User: Which surface of the target, an actinomycete RimJ/RimL family N-acetyltransferase, does this minibinder cover?

Target: MTDFRLERWDERAPELQRRANTPEMQAFLAGVEPEEALTSRHRRILDGMREGDTEMFLIVVDEAGAVGSVGYWEKEWRGETVYELGWKVLPEFQGRGLAGRALTRTLAHAAARGRIRWGHAFPRTDNVASNGLCRRTGFELLGEVDFEFPKGNPLRCNDWRFDLAGAGEK

Starting binder: DDDDDDDEEKRRELEEIIEELEEQGGRRFNPPFGAFPVDELRRLYDAGDLDRAMAIAKFLVKR

Predicted structure:
Amino acid sequence: MTDFRLERWDERAPELQRRANTPEMQAFLAGVEPEEALTSRHRRILDGMREGDTEMFLIVVDEAGAVGSVGYWEKEWRGETVYELGWKVLPEFQGRGLAGRALTRTLAHAAARGRIRWGHAFPRTDNVASNGLCRRTGFELLGEVDFEFPKGNPLRCNDWRFDLAGAGEK
Amino acid sequence: DDDDDDDEEKRRELEEIIEELEEQGGRRFNPPFGAFPVDELRRLYDAGDLDRAMAIAKFLVKR
């Protein structure tokens, strides 16, 4: 079992973003992103952390550094404010339980804040690994939903919900 | 000159893309995975950072 630490997103993140910006890692998203989008997302994450609507962690492994990320941000969803969660782990560090353990700790972190009850994740329906992770981590499958990303590109996703009030109050 | 014409063309194209995204954003463009919101694209456009705005805009729309 590979040990890891969660450390807040910081100036190590842009290199991780570039390493993750490959066709393989982006296969269930909209493909490789332009550098400008990575830079703007990094700035957006830092601003959101400062404003309190975003929390993003680097998954750090000894001798390897930042090998992934996991976090949550506020989202308006079906008439209420929820957290959306997202994660990624570099390919050479996948299959070691890192994503699941990091996500479990992140859910506990979100629950401890005590402000928002519901966490959601929206993996594409065909993303077997991410849907399996949601199930194993304790999300409830609510059904399928449609998004567009990029605009004009339909995505068929699952809506997985996690009850933060019951998970980490203490 | 040529630089002024290029910037004018970029501004026109960017405004069309931003307006298209904002028409959906009467309910705010709210994609999954923490995707870049149109508010940030509008900020870059207003700041005159047209090259960065264009690169992001083309990624945000399927054309």
């Amino acid at each position: 079992m590979t040990d890891f630490r969660l450390e807040r997103w910081d100036e190590r993140a842009p290199e991780l973003q570039r390493r993750a910006n490959t066709p393989e890692m982006q296969a269930f998203l909209a493909g490789v992103e332009p550098e400008e989008a990575l830079t703007s997302r990094h700035r957006r994450i830092l601003d959101g952390m400062r404003e309190g609507d975003t929390e993003m962690f680097l998954i750090v492994v000894d001798e390897a550094g930042a090998v992934g990320s996991v976090g949550y941000w506020e989202k308006e969803w079906r008439g209420e404010t929820v957290y959306e969660l997202g994660w990624k782990v570099l390919p050479e560090f996948q299959g070691r339980g890192l994503a699941g353990r990091a996500l479990t700790r992140t859910l506990a972190h979100a629950a401890a804040r005590g402000r928002i009850r519901w966490g959601h994740a929206f993996p594409r329906t065909d993303n077997v690994a991410s849907n399996g992770l949601c199930r194993r981590t304790g999300f409830e499958l609510l059904g399928e939903v449609d998004f567009e990303f990029p605009k004009g590109n339909p995505l068929r996703c699952n809506d997985w919900r996690f009850d933060l009030a019951g998970a980490g109050e203490k | 000159d040529d630089d002024d014409d290029d910037d004018e063309e970029k501004r026109r194209e960017l405004e069309e893309i931003i307006e298209e995204l904002e028409e959906q954003g009467g309910r705010r463009f709210n994609p999954p995975f923490g995707a870049f919101p149109v508010d940030e694209l509008r900020r870059l456009y207003d700041a005159g950072d047209l090259d960065r705005a264009m690169a992001i805009a083309k990624f945000l729309v399927k054309r």

Reply: It covers a target helix running from Glu36 to Ile45, the loop before it, strands bearing Trp73 and Lys75, and the stretch from Phe147 to Lys151. All structures and outcomes here are model predictions, plausible but untested.

User: The first mutant changes the binder's Gly34 to Phe, Arg52 to Lys and Lys62 to Gly. Gly34 grazes target Arg41 and Trp73, Arg52 meets target Glu36, and Lys62 hydrogen-bonds to target Lys151. Should it bind worse?

Reply: No, it should bind better, and it becomes the running best. Phe34 rests against target Arg41, Arg44, Ile45 and Trp73, probably filling vacant space, though the changes aren't tested separately. Lys52 keeps its contact, while Gly62 loses the bond.

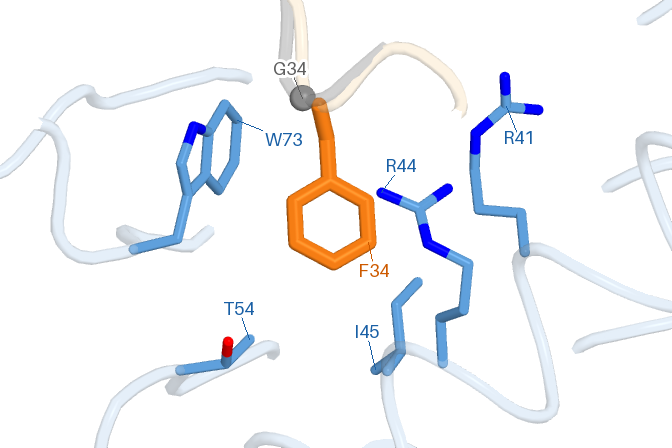
Gly34 to Phe, old side chain gray and new orange, with target Arg41, Arg44, Ile45 and Trp73 in blue. Dashes in these pictures mark polar contacts in a single prediction; the text goes by what most predictions agree on, which may be fewer bonds.

User: Do Phe29 to Val and Phe33 to Val improve or spoil binding? The rings touch target Lys151 and Leu29, respectively.

Reply: They are predicted to spoil it. No reliable pose emerges; valine may be too short to replace one or both rings.

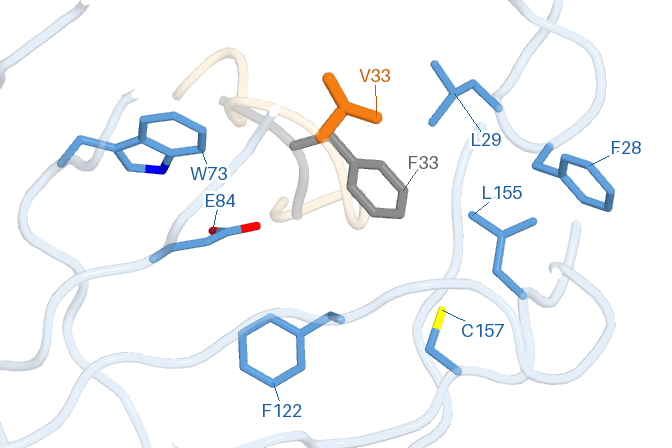
Phe33 to Val, near target Leu29, Trp73 and Glu84.

User: Are Phe33 to Met and Leu60 to Gln favourable? Phe33's backbone bonds to target Glu84, and Leu60's to target Lys151.

Reply: No, they look strongly unfavourable, and the model cannot place the binder confidently. Either change could keep a backbone bond, so side-chain fit is the likelier problem.

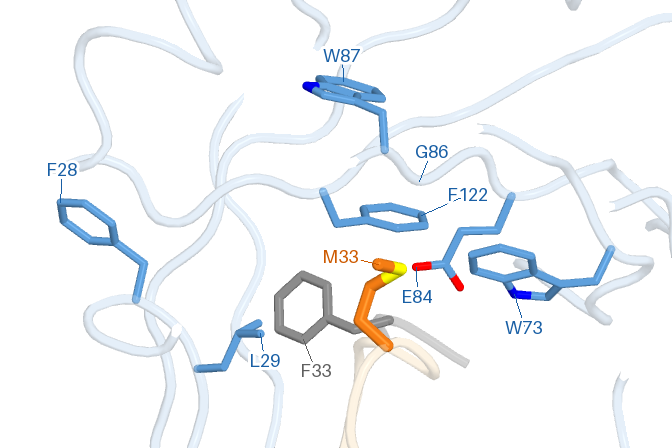
Phe33 to Met, overlaid on the earlier pose near target Leu29, Trp73 and Glu84.

User: Take Phe29 to Tyr, Pro32 to Tyr, Phe34 to Ser and Ala55 to Trp. The originals touch target Lys151, Phe147, Trp73 and Glu36, in that order. Worse than the running best?

Reply: Yes, far worse in the prediction, with no dependable pose. Serine may forfeit Phe34's packing, and tryptophan may crowd the target helix.

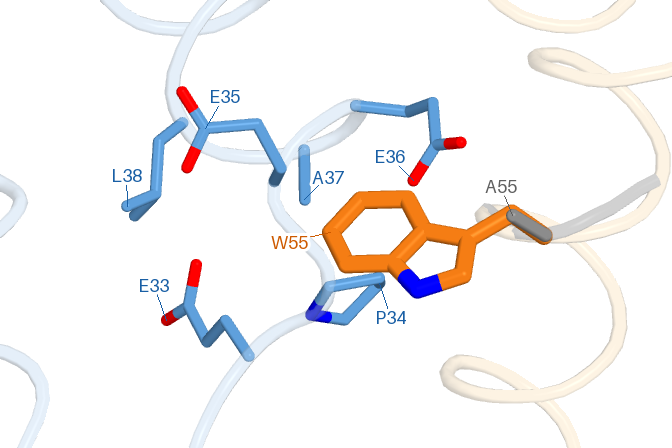
Ala55 to Trp, overlaid on the earlier pose near target Pro34, Glu36 and Ala37.

User: What do Pro31 to Asn, Phe34 to Ile, Phe36 to Ala and Ile56 to His do? These currently meet target Phe149, Trp73, Arg44 and Ala37, respectively.

Reply: They should spoil binding badly. The placement is uncertain, perhaps because so much nonpolar surface changes at once.

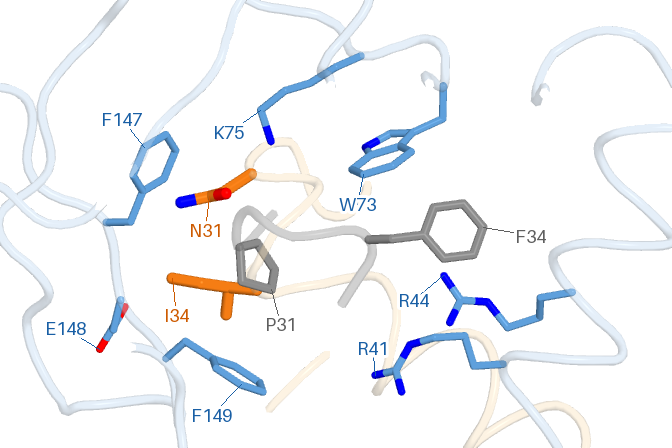
Phe34 to Ile and Pro31 to Asn, overlaid on the earlier pose near target Arg41, Trp73 and Phe149.

User: Are Arg28 to Tyr, Pro37 to Tyr and Phe59 to Trp favourable? Arg28 has no lasting contact, Pro37 touches target Arg44, and Phe59 lies against target Pro34 and Phe149.

Reply: Yes, predicted favourable, making a new running best. Tyr37 hydrogen-bonds to target Ala37 and Arg41, Trp59 extends to target Ala37, and Tyr28 brushes target Glu148. The pose shifts, bringing Phe33 against target Arg41 and Arg44. The larger rings plausibly cover this surface better.

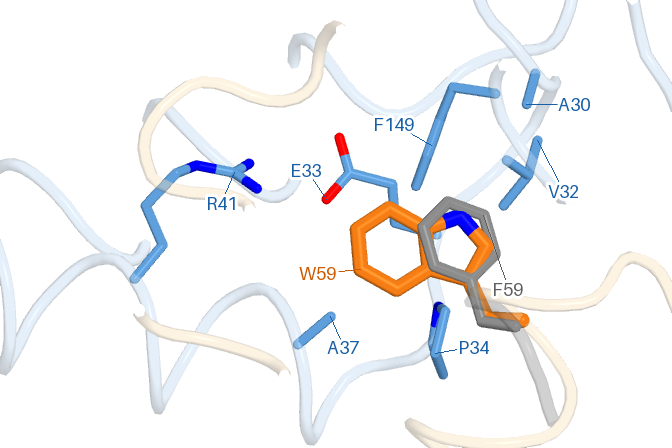
Phe59 to Trp, with target Glu33, Pro34, Ala37 and Phe149.

User: Should Phe36 to Ala with Glu40 to Asp bind worse? Both touch target Ser40; Phe36 also meets target Arg44, and Glu40 pairs with target Arg43.

Reply: No, it should be about the same, so the running best stays. Asp40 loses the salt bridge but still bonds to target Ser40. Ala36 still reaches target Arg44, suggesting the ring is dispensable.

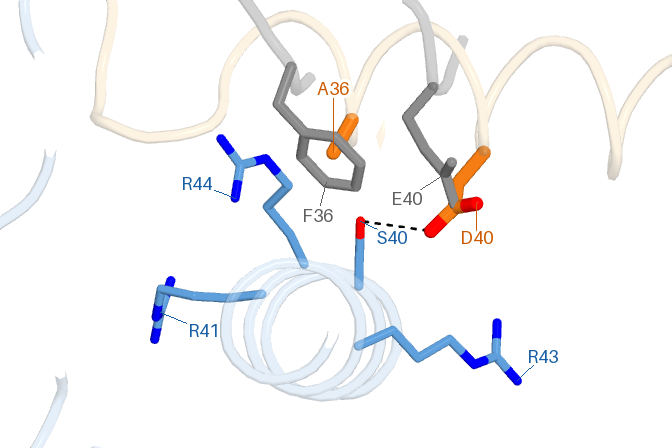
Glu40 to Asp and Phe36 to Ala, with target Ser40, Arg43 and Arg44.

User: Do Pro32 to Asn and Phe36 to Leu help or hurt? Pro32 sits on target Trp73, Phe36 on target Ser40 and Arg44.

Reply: They are expected to hurt greatly, leaving no trustworthy pose. Proline's rigidity may be what shapes this binder loop.

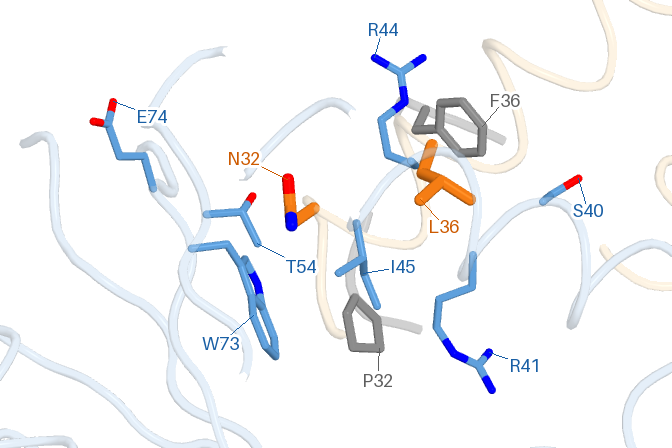
Phe36 to Leu and Pro32 to Asn, near target Ser40, Arg44 and Trp73.

User: Are Asn30 to Tyr and Phe33 to Asp favourable? Asn30 only skims the target, while Phe33 contacts target Arg41, Arg44, Ile45 and Trp73.

Reply: The prediction is neutral, and neither is kept. Asp33 forms a salt bridge with target Arg41, while Tyr30 lies against target Leu29, Phe147 and Leu155. These gains may offset the lost ring.

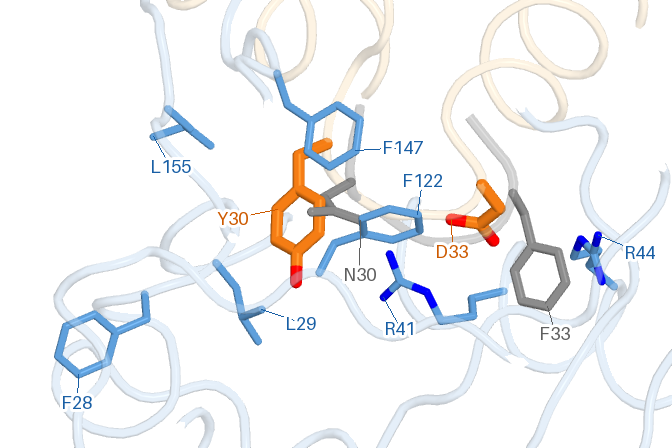
Asn30 to Tyr and Phe33 to Asp, with target Leu29, Arg41 and Phe147.

User: Consider Glu20 to Asp, Arg27 to Ala, Phe36 to Leu and Tyr37 to Phe. Glu20 pairs with target Lys151, Arg27 grazes target Glu148, Phe36 touches target Ser40 and Arg44, and Tyr37 bonds to target Ala37 and Arg41. Worse?

Reply: Yes, predicted worse. Asp20 and Ala27 lose touch, Leu36 keeps only target Arg44, and Phe37 packs without hydrogen bonding. The missing polar links are a likely cause.

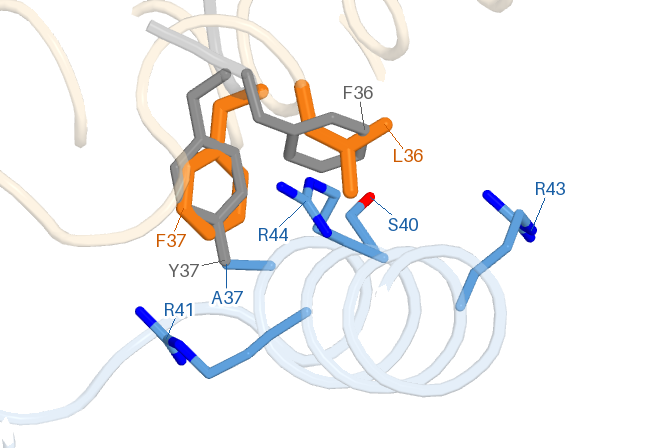
Tyr37 to Phe and Phe36 to Leu, with target Ala37, Ser40, Arg41 and Arg44.

User: What about Pro31 to Asn, Phe36 to Gly, Tyr37 to Lys and Arg43 to His? Pro31 touches target Phe149; the others face the target helix, binder Arg43 close to target Arg43.

Reply: They should spoil binding severely, and no convincing pose appears. Glycine may loosen the binder's helix, and lysine adds positive charge near target arginines.

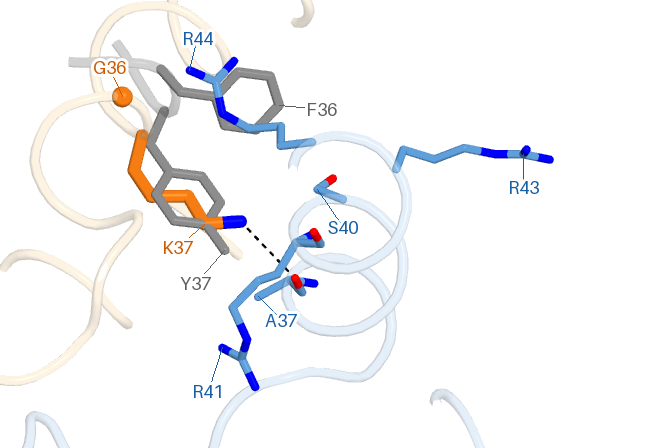
Tyr37 to Lys and Phe36 to Gly, near target Arg41, Arg43 and Arg44.

User: Are Asn30 to Asp, Pro31 to Tyr, Phe36 to Ala and Leu60 to Met favourable? Asn30 makes only slight contact, Pro31 and Leu60 touch target Phe149, and Phe36 meets target Ser40 and Arg44.

Reply: Yes, favourable as modelled, and this becomes the running best. Asp30 hydrogen-bonds to target Lys75, Tyr31 spans target Phe149 and Leu155, Ala36's backbone bonds to target Ser40, and Met60 preserves leucine's contacts. Phe34 now meets target Phe149 too. A better-fitting loop may explain the gain.

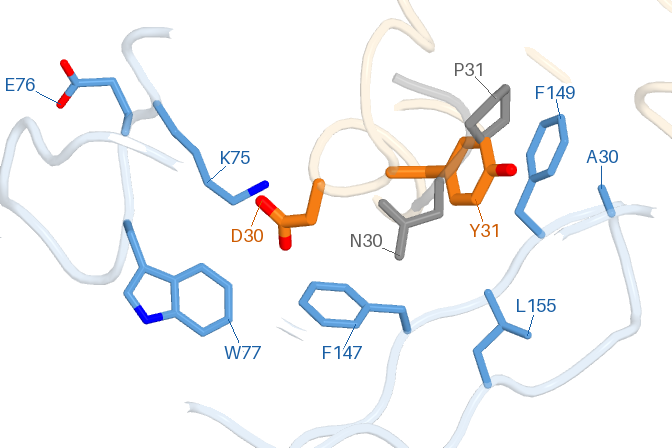
Asn30 to Asp and Pro31 to Tyr, with the old binder overlaid on the new pose, near target Lys75, Phe149 and Leu155.

User: Should Tyr28 to Phe, Phe34 to Val and Lys52 to Arg bind worse? Tyr28 touches target Glu148 and Lys151, Phe34 target Phe149, and Lys52 target Glu36.

Reply: Yes, it should bind far worse. Val34 and Arg52 keep their partners, but Phe28 scarcely reaches the target, and Ala36 and Trp59 lose hydrogen bonds. These contacts only partly explain so large a drop.

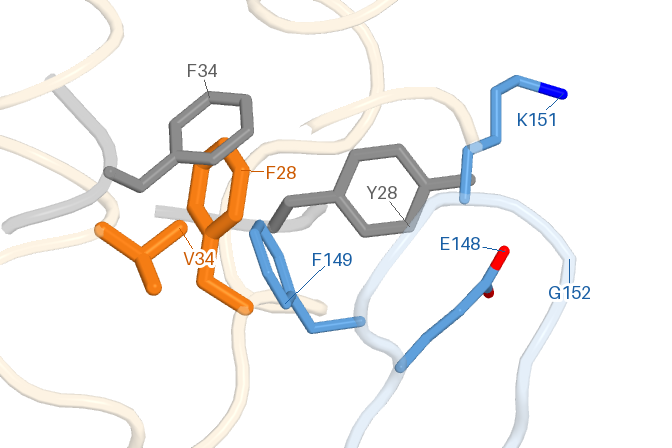
Tyr28 to Phe and Phe34 to Val, with target Glu148, Phe149 and Lys151.

User: Do Arg27 to Lys and Ala55 to Ser improve or spoil it? Arg27 has no stable contact, and Ala55 brushes target Pro34 and Glu36.

Reply: They are predicted to improve it, and both carry forward. Lys27 forms a salt bridge with target Glu148, and Ser55 hydrogen-bonds to target Glu36. Each plausibly gives an acidic group a suitable partner.

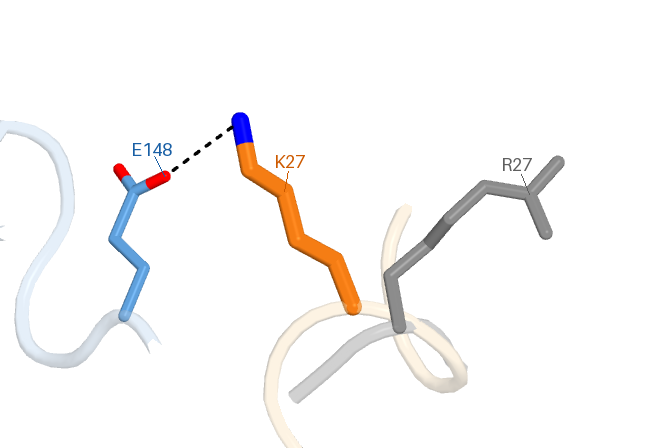
Arg27 to Lys, with target Glu148.

User: Are Phe33 to Tyr, Lys52 to Met, Ile56 to Tyr and Met60 to Lys favourable? Phe33 rests on target Ile45 and Trp73, Lys52 and Ile56 on target Glu36, and Met60 on target Phe149.

Reply: No, they are predicted to be very unfavourable, with no settled pose. The tyrosines may crowd the interface, and Lys60 would put charge near target Lys151.

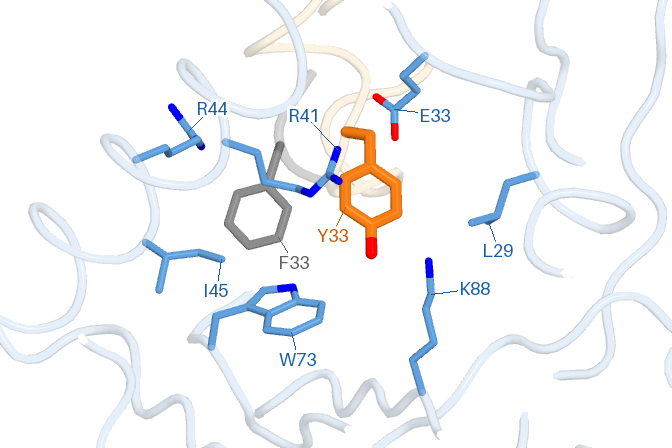
Phe33 to Tyr, near target Arg41, Ile45 and Trp73.

User: Would Lys27 to Ser, Tyr31 to Thr and Ser55 to Pro bind worse? Lys27 pairs with target Glu148, Tyr31 covers target Phe149 and Leu155, and Ser55 bonds to target Glu36.

Reply: Yes, far worse by prediction. Ser27 loses contact, Thr31 only skims target Lys75 and Glu84, and Pro55 touches target Pro34 instead. Lost bonds and packing probably contribute, and proline may distort the binder's helix.

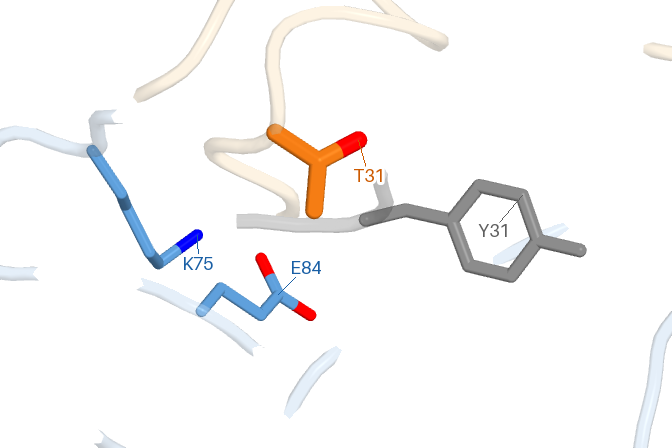
Tyr31 to Thr, with the old binder overlaid on the new pose, near target Lys75 and Glu84.

User: Do Arg12 to Glu, Gln24 to Glu and Ala35 to Gly help or hurt? None touches the target consistently.

Reply: They seem to do neither in the model, and aren't kept. The replacements make no lasting contact either, which probably explains it.

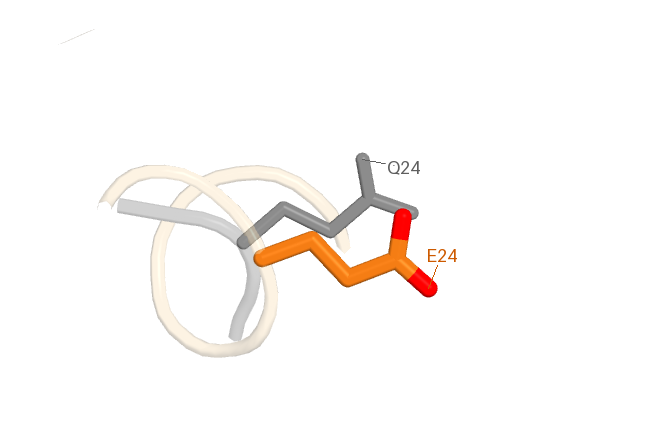
Gln24 to Glu, with no target residue close enough to draw.

User: Which design is best overall, and what does this target want?

Reply: The running best that gains Lys27 and Ser55 has a confidently modelled interface and is predicted to bind far better than the start.

Final binder: DDDDDDDEEKRRELEEIIEELEEQGGKYFDYPFFAAYVDELRRLYDAGDLDKAMSIAKWMVGR

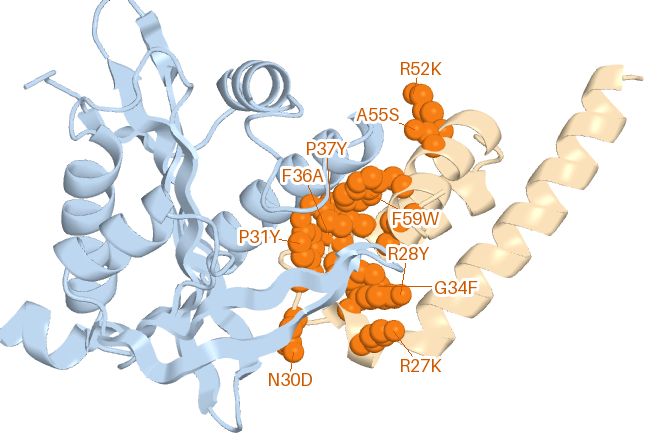
The final complex, target pale blue and binder pale orange, with changed side chains as orange spheres.

Changes always come in groups, so individual credit is uncertain. The predictions favor the binder's Tyr28, Tyr31, Phe34, Trp59 and Met60 gathered around target Phe149, with Pro32 and Phe33 on target Trp73. Along the target helix, they favor Tyr37 bonding to target Arg41, Ile56 for packing, and small Ser55 bonding to target Glu36; alanine suffices at binder position 36. Charges complement the target: binder Glu20, Lys27, Asp30 and Glu40 pair with target Lys151, Glu148, Lys75 and Arg43, respectively.

They argue against replacing Pro32, shrinking Tyr31 or Phe34, putting tryptophan or proline at binder position 55, and placing glutamine or lysine at 60. Phe33 is best kept, as its loss is tolerated only when Asp33 comes with Tyr30.